# Nanobody variants against an Atopobiaceae DUF3168 protein

The starting design was a 123-residue nanobody (VHH), modeled against a mostly helical patch of a DUF3168 domain-containing protein from Atopobiaceae.

Target sequence: MNYDVLSELTKYISQKLNVPASTRVPAREPKEFITLTRTGGSATIGWDTANLAVQAWSATDAAAYKLALAVRLLLLECWQELDKVIKVEVQSIYDFPDPDSKKYRYQLDVYVTTRL

Starting design: QLQLQESGPGLVKPSETLSLTCTVSGGSTSIFLHRWSWIRQPPGKGLEWIGHIFGGDYRNYNPSLENRVTISVDTSKNQFSLKLSSVTAADTAVYYCARPNTNSGDPAEVDYRGQGTLVTVSS

Structure prediction before any mutation:
């Protein structure tokens, strides 16, 4: 069985931070929310490495950044709570404005390695 | 074993600021790596979630209270605090500090809770 890292991380982040999280922008956007998408990755015998774009959305630039920092802290310090995850790397965090939205957005580029 | 204990004045005058501290002890838990919350129970009513903090800096408050509430963390003392400004008699309640249940959508549902402290708002 393949571990659905995208689904499990989405649920984990939402529960730990008490913030809506999903793999697509919701039709009715909350004031704050997180989206996760898989942008790539690789697999070898015994494990999978997923490249994830994690986006923190909020009504202000400062709130979006604070949410992104909270997600980064969670991923770097608490990932051991996720049974199949053996490594997490946060490669970058940056302002990532969406020209079609009135919300502010920050993106984390994250690599997650999971045991198969 | 994780323990939470509220401290602060039990009597607060109207229009003043209610100030409570929660001391977290037991285990080897870093205070800023968990979500910590304040809840209250007014006399004869159910539990009301006040707010929570994660990572010392990420805060969410009950919208009905948010303009009067501040929650802070002091990592050096393993404490987090509540300030509720401009209190009235309606703020009389038993106040609890808590670690919320991460599997629940109800922000008042908790894994660990202090014993509670009664705060009375009265002249």
């Amino acid at each position: 069985m393949n571990y659905d890292v995208l689904s499990e991380l989405t649920k984990y982040i939402s529960q730990k931070l008490n913030v809506p999280a999903s793999t697509r922008v919701p039709a009715r956007e909350p004031k704050e929310f997180i989206t996760l998408t898989r942008t790539g990755g690789s697999a070898t015998i015994g494990w999978d490495t997923a490249n994830l774009a994690v986006q923190a959305w909020s009504a202000t630039d400062a709130a979006a950044y604070k949410l992104a920092l909270a997600v980064r802290l969670l991923l770097l310090e608490c990932w051991q709570e996720l049974d199949k995850v053996i490594k997490v790397e946060v490669q970058s965090i940056y302002d990532f404005p969406d020209p079609d939205s009135k919300k502010y957005r920050y993106q984390l580029d994250v690599y997650v390695t999971t045991r198969l | 074993q994780l323990q939470l204990q509220e401290s602060g004045p039990g009597l607060v005058k109207p229009s003043e600021t209610l100030s409570l501290t929660c001391t977290v002890s037991g285990g080897s838990t870093s205070i800023f790596l968990h979500r910590w919350s304040w809840i209250r129970q007014p006399p004869g009513k159910g539990l009301e979630w006040i707010g929570h903090i994660f990572g010392g800096d990420y805060r969410n408050y009950n919208p009905s209270l948010e303009n009067r509430v501040t929650i802070s963390v002091d990592t050096s003392k393993n404490q987090f605090s509540l300030k509720l400004s401009s209190v009235t008699a309606a703020d009389t309640a038993v106040y609890y500090c808590a670690r919320p249940n991460t599997n629940s959508g109800d922000p008042a549902e908790v894994d660990y809770r202090g014993q509670g402290t009664l705060v009375t708002v009265s002249s």

Numbering runs sequentially along each chain and follows no antibody scheme. All structures and outcomes were computed rather than measured, so every effect on binding is a prediction.

In the binder's CDR1, F32 and L33 rested on the target helix bearing L73, while R35 hydrogen-bonded to the backbone of target Q15 and K16. In CDR2, H52 lay against target N18, F54 covered target L17, A70, L73 and L74, and Y58 hydrogen-bonded to target E32 while touching target L17, L67 and A70. Binder D57 and R59 both sat near target K66. From CDR3, T102 met target K16.

## 1. L to G at position 33

Binder L33, in CDR1, lay against target L73, E77 and C78. The change to glycine was predicted to be severely damaging relative to the starting design. No reliable bound arrangement emerged, probably because glycine has no side chain to cover that stretch of helix and also loosens the loop.

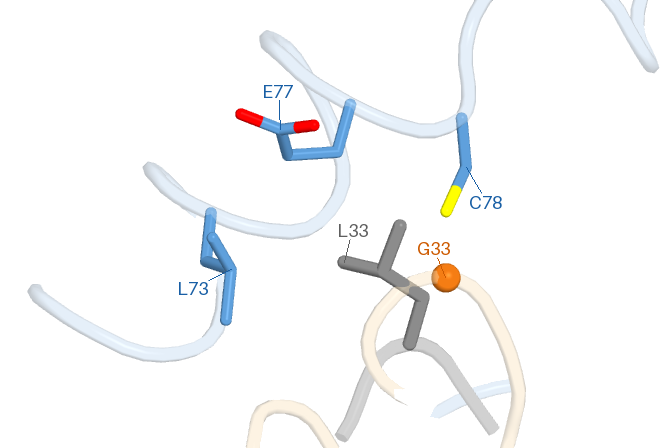
L to G at binder position 33, with the old side chain in gray, the new residue in orange and target L73, E77 and C78 in blue. Throughout, dashed lines are the polar contacts of just the one model drawn; the text goes by what most predictions agree on, which may be fewer bonds.

## 2. R to D at position 35

Aspartate replaced binder R35, which hydrogen-bonded to the backbone of target Q15 and K16. In silico, the variant greatly underperformed the incumbent (the best design so far). It could not be placed on the target with confidence. Backbone carbonyls need hydrogen-bond donors, and a short carboxylate likely offered neither the reach nor the chemistry.

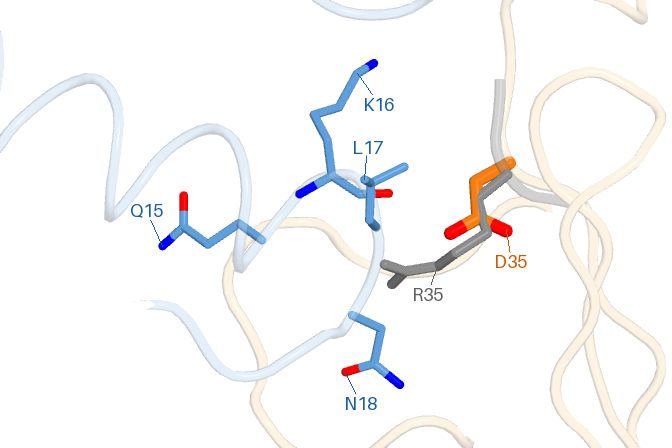
R to D at position 35, overlaid on the earlier design's pose beside target Q15, K16, L17 and N18.

## 3. N to I at position 103

In CDR3, N103 only grazed target Q15. Isoleucine there was predicted to be highly damaging, and the binding mode became uncertain. So light a contact does not explain the loss, though asparagine may have helped shape the loop.

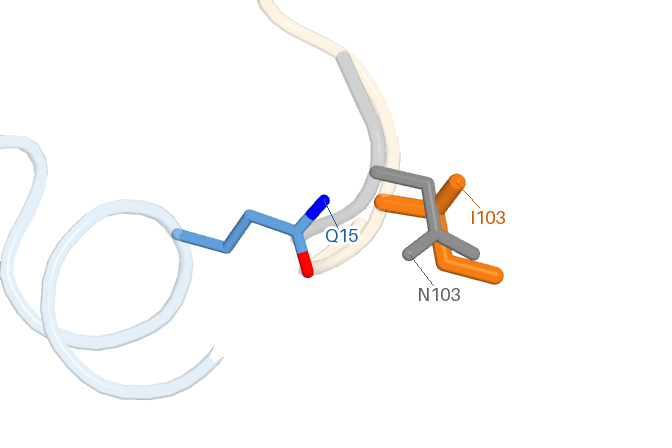
N to I at position 103, shown with target Q15.

## 4. R to E at position 35

This variant put glutamate in place of binder R35, the partner of the target backbone at Q15 and K16. It underperformed the incumbent by a wide margin in silico and gave no dependable complex. Glutamate reaches farther than aspartate, but presumably could not replace the hydrogen bonds that arginine donated.

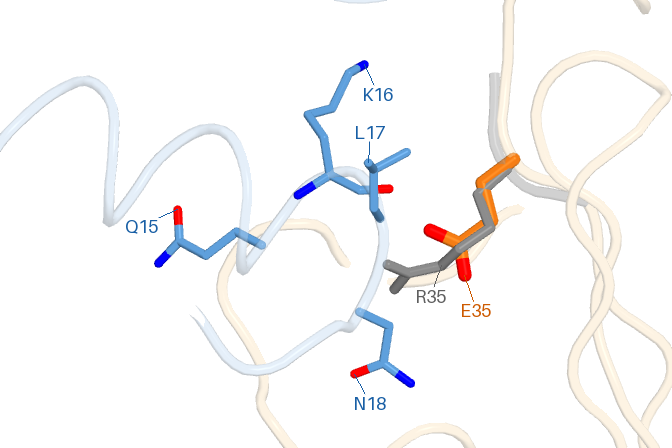
R to E at position 35, superimposed on the earlier design's pose with target Q15, K16, L17 and N18.

## 5. G to P at position 105

Binder G105, in CDR3, had no consistent contact with the target. Proline was predicted to be advantageous, and this variant became the incumbent. The new residue merely brushed target N18, so the gain may have come from stiffening the loop in a useful shape.

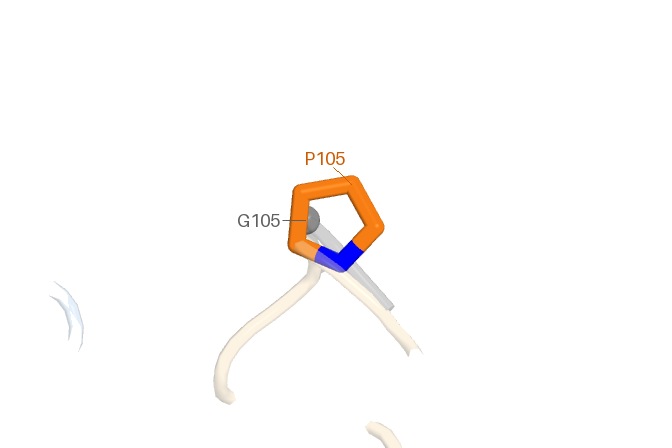
G to P at position 105, with no target residue near enough to draw.

## 6. D to E at position 57

The CDR2 residue D57 leaned on target K66 and formed a salt bridge with it. Lengthening it to glutamate gave a variant that underperformed the incumbent in silico. Binder E57 kept only a faint contact with that lysine and lost the salt bridge, suggesting that placement of the charge mattered as well as its sign.

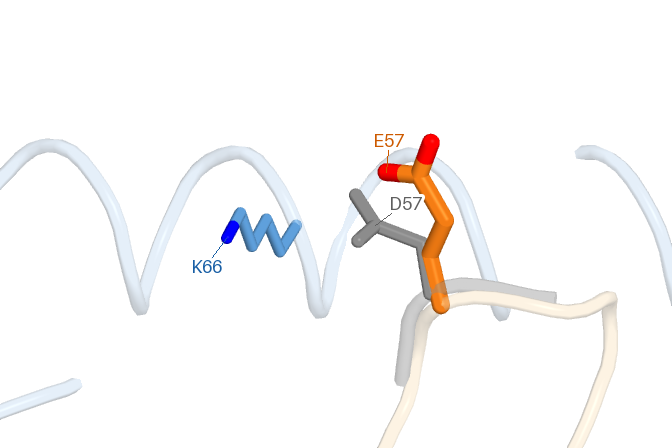
D to E at position 57, next to target K66.

## 7. F to E at position 54

Glutamate was substituted for F54, whose ring projected from CDR2 onto target L17, A70, L73 and L74. The change was predicted to be severely damaging. Modeling found no convincing pose, most likely because a nonpolar patch cannot compensate a buried charge for the water it gives up.

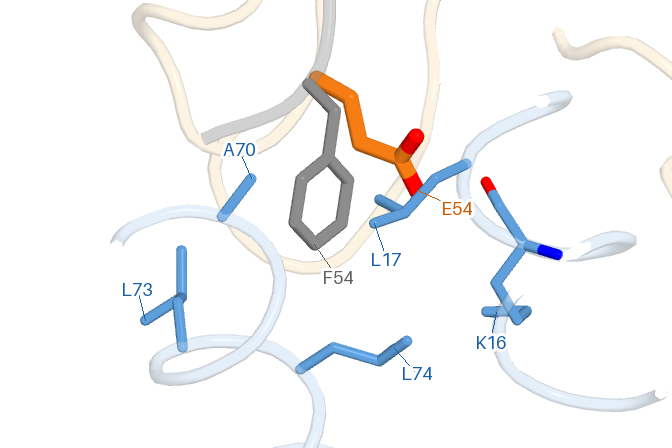
F to E at position 54, laid onto the earlier design's pose among target K16, L17, A70, L73 and L74.

## 8. T to P at position 102

Binder T102, in CDR3, lightly touched target Q15 and K16 in the incumbent. With proline in its place, the design underperformed in silico. Only a marginal contact with target Q15 remained. Proline's ring may have bent the loop away from the lysine, and it offered no polar group in return.

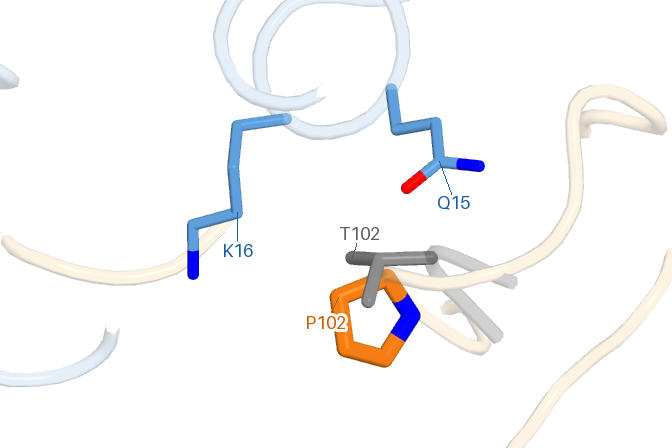
T to P at position 102, alongside target Q15 and K16.

## 9. F to I at position 32

In CDR1, F32 rested on target L73. The isoleucine variant outperformed the incumbent in silico and replaced it, carrying binder P105 forward too. Binder I32 met the same leucine, so the contacts leave the gain unexplained. A smaller aliphatic side chain may simply have fitted more comfortably.

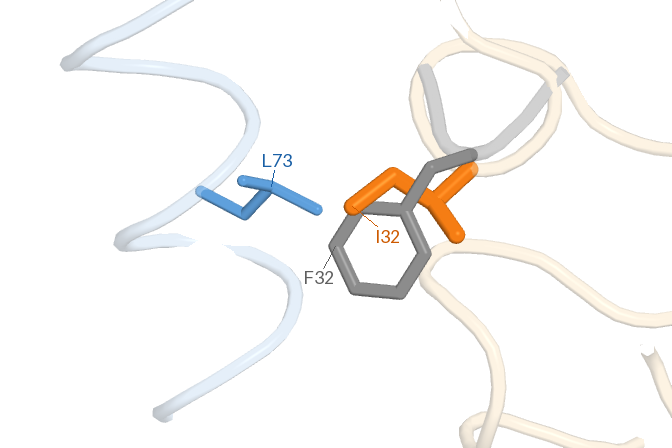
F to I at position 32, against target L73.

## 10. D to R at position 57

Binder D57, which only skimmed target K66 in the new incumbent, was changed to arginine. This was predicted to be strongly damaging, and no trustworthy complex resulted. Added bulk and a positive charge near the lysine may both have contributed, consistent with a site suited to a short acid.

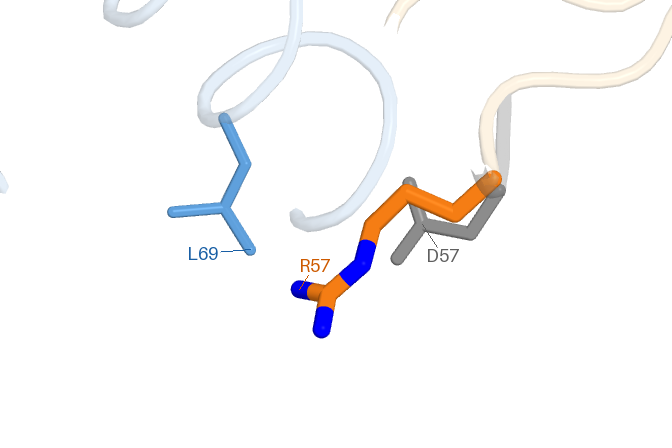
D to R at position 57, overlaid on the earlier design's pose near target L69.

## 11. R to T at position 59

In CDR2, R59 held its positive charge close to that of target K66. Threonine was predicted to be tolerated, leaving the design about level with the incumbent, and was not kept. Binder T59 made no persistent target contact. The neighboring like charges had apparently cost little.

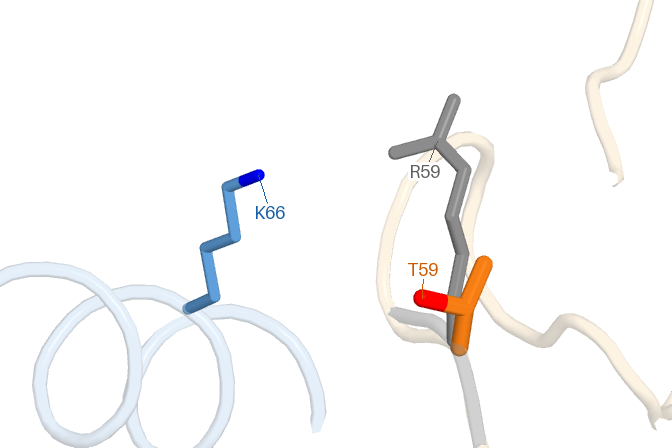
R to T at position 59, shown with target K66.

## 12. R to K at position 35

Lysine replaced binder R35, which hydrogen-bonded to the backbone of target Q15 and K16 and lay against target N18. The variant underperformed the incumbent heavily in silico.

Binder K35 still bonded to the same backbone, but leaned on target K16 instead of N18, while binder Y58 gained contact with target L17. These shifts do not readily account for so large a drop. Positive charge alone seemed insufficient, and arginine's flat guanidinium group, with its several donors, may have supplied a geometry that lysine could not.

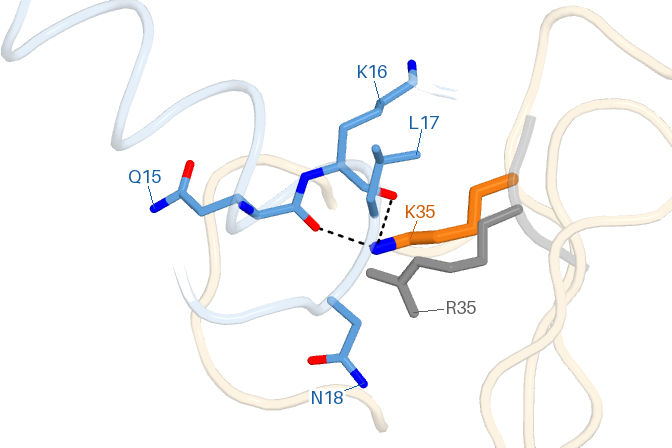
R to K at position 35, beside target Q15, K16, L17 and N18.

## 13. P to G at position 107

The CDR3 residue P107 made glancing contact with target N18. Changing it to glycine was predicted to be very damaging. Binder G107 had no stable contact with the target, but the likelier cause was added loop flexibility, since glycine allows many backbone shapes that proline excludes.

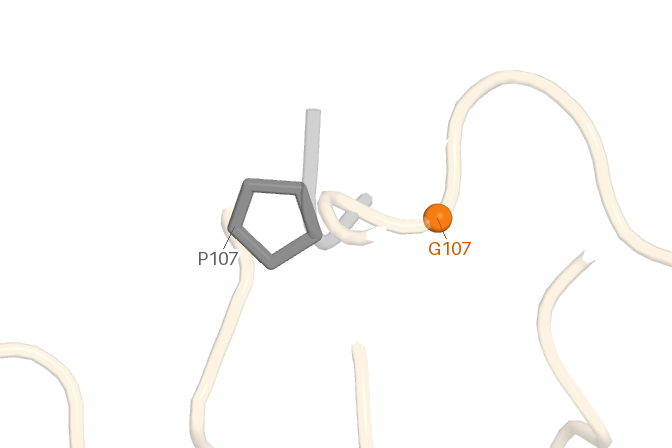
P to G at position 107, with the earlier binder laid onto the new pose and no target residue close enough to show.

## 14. N to R at position 60

Binder N60, in CDR2, just reached target E32. Arginine was predicted to be tolerated, with no clear gain or loss, so the incumbent stayed. Binder R60 hydrogen-bonded to both the backbone and side chain of target N18, and the backbone of binder P105 also gained a bond to that residue. The cost of desolvating and ordering a long side chain may have offset these additions.

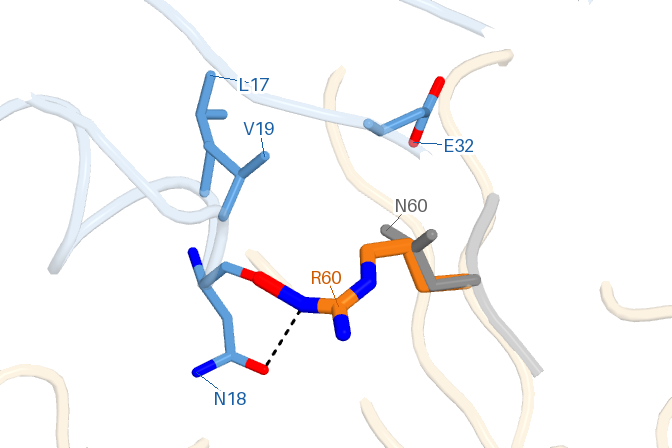
N to R at position 60, with target L17, N18, V19 and E32.

## 15. T to E at position 102

In the incumbent, binder T102 sat against target Q15 and K16. The glutamate variant outperformed it in silico and took over, retaining binder I32 and P105. The new E102 lay along target K16 and formed a salt bridge with it. That charge pairing, unavailable to threonine or proline, was the probable source of the gain.

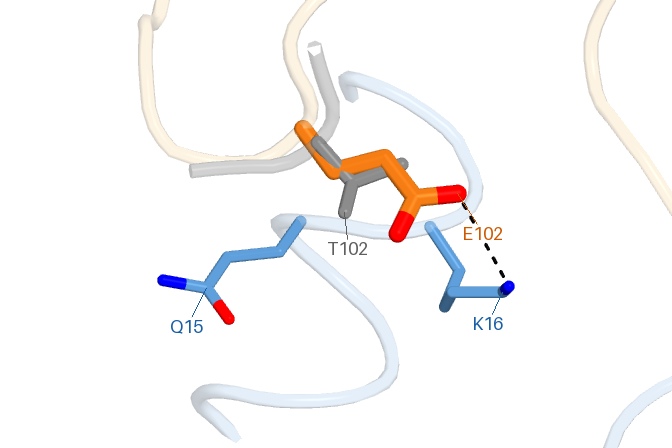
T to E at position 102, next to target Q15 and K16.

## 16. R to F at position 59

Phenylalanine took the place of binder R59, still near the like charge of target K66. The change was predicted to be roughly neutral and was not carried forward. The ring made only slight contact with the lysine. Together with the threonine variant, this suggested that the position contributed little.

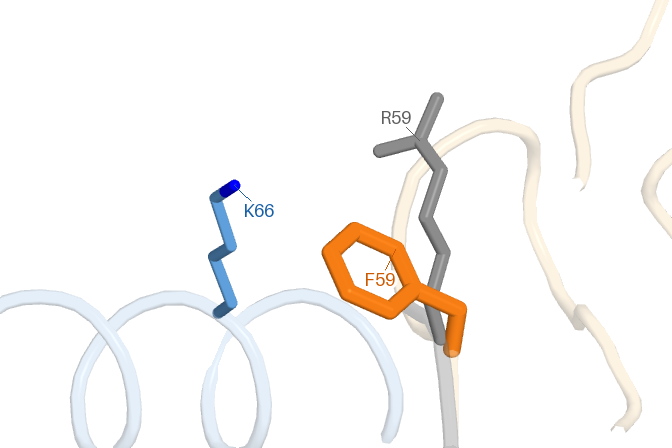
R to F at position 59, near target K66.

## 17. R to F at position 35

Binder R35, bonded to the backbone of target Q15 and K16 and resting on target L17 and N18, was changed to phenylalanine. In silico, the variant underperformed the incumbent drastically, with no well-defined pose. The ring is flat like guanidinium but lacks its donors and charge, so the site probably needed arginine's shape and chemistry together.

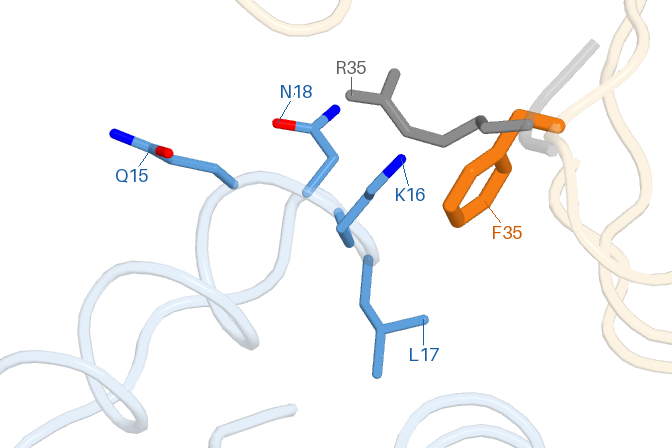
R to F at position 35, shown with target Q15, K16, L17 and N18.

## The best design and what the target favored

Variant 15 was the best overall and far outperformed the starting design in silico, with a confidently modeled interface. It combined F to I at position 32, T to E at position 102 and G to P at position 105.

Final design: QLQLQESGPGLVKPSETLSLTCTVSGGSTSIILHRWSWIRQPPGKGLEWIGHIFGGDYRNYNPSLENRVTISVDTSKNQFSLKLSSVTAADTAVYYCARPNENSPDPAEVDYRGQGTLVTVSS

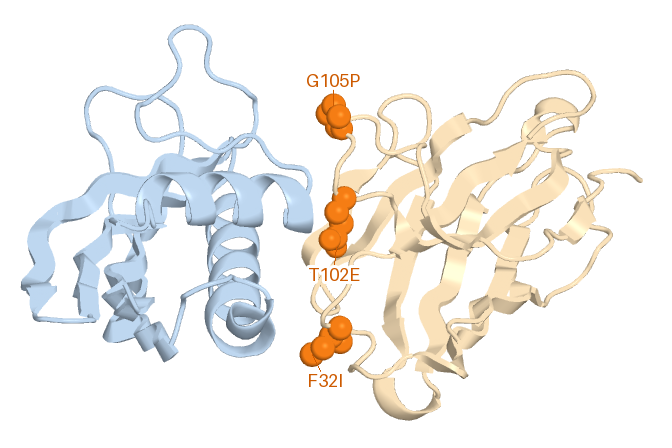
The whole final complex, with the target in pale blue, the binder in pale orange and side chains that differ from the start as orange spheres.

The predictions favored hydrophobic cover around target L73, supplied by binder L33 and F54, with isoleucine preferred to phenylalanine at position 32. At the target's Q15 to N18 segment, they favored arginine at binder position 35 to bond with the backbone and glutamate at 102 to pair with target K16. Binder H52 on target N18, and binder Y58 on target E32, L67 and A70, also formed part of the interface, though neither was varied.

Among binder positions with little direct contact, the models preferred aspartate at 57, asparagine at 103 and prolines at 105 and 107, while 59 and 60 accepted the changes tried without benefit. The predictions argued against stripping the side chain from 33, putting an acid at 54, lengthening 57, placing proline at 102 or glycine at 107, and replacing R35, even with lysine.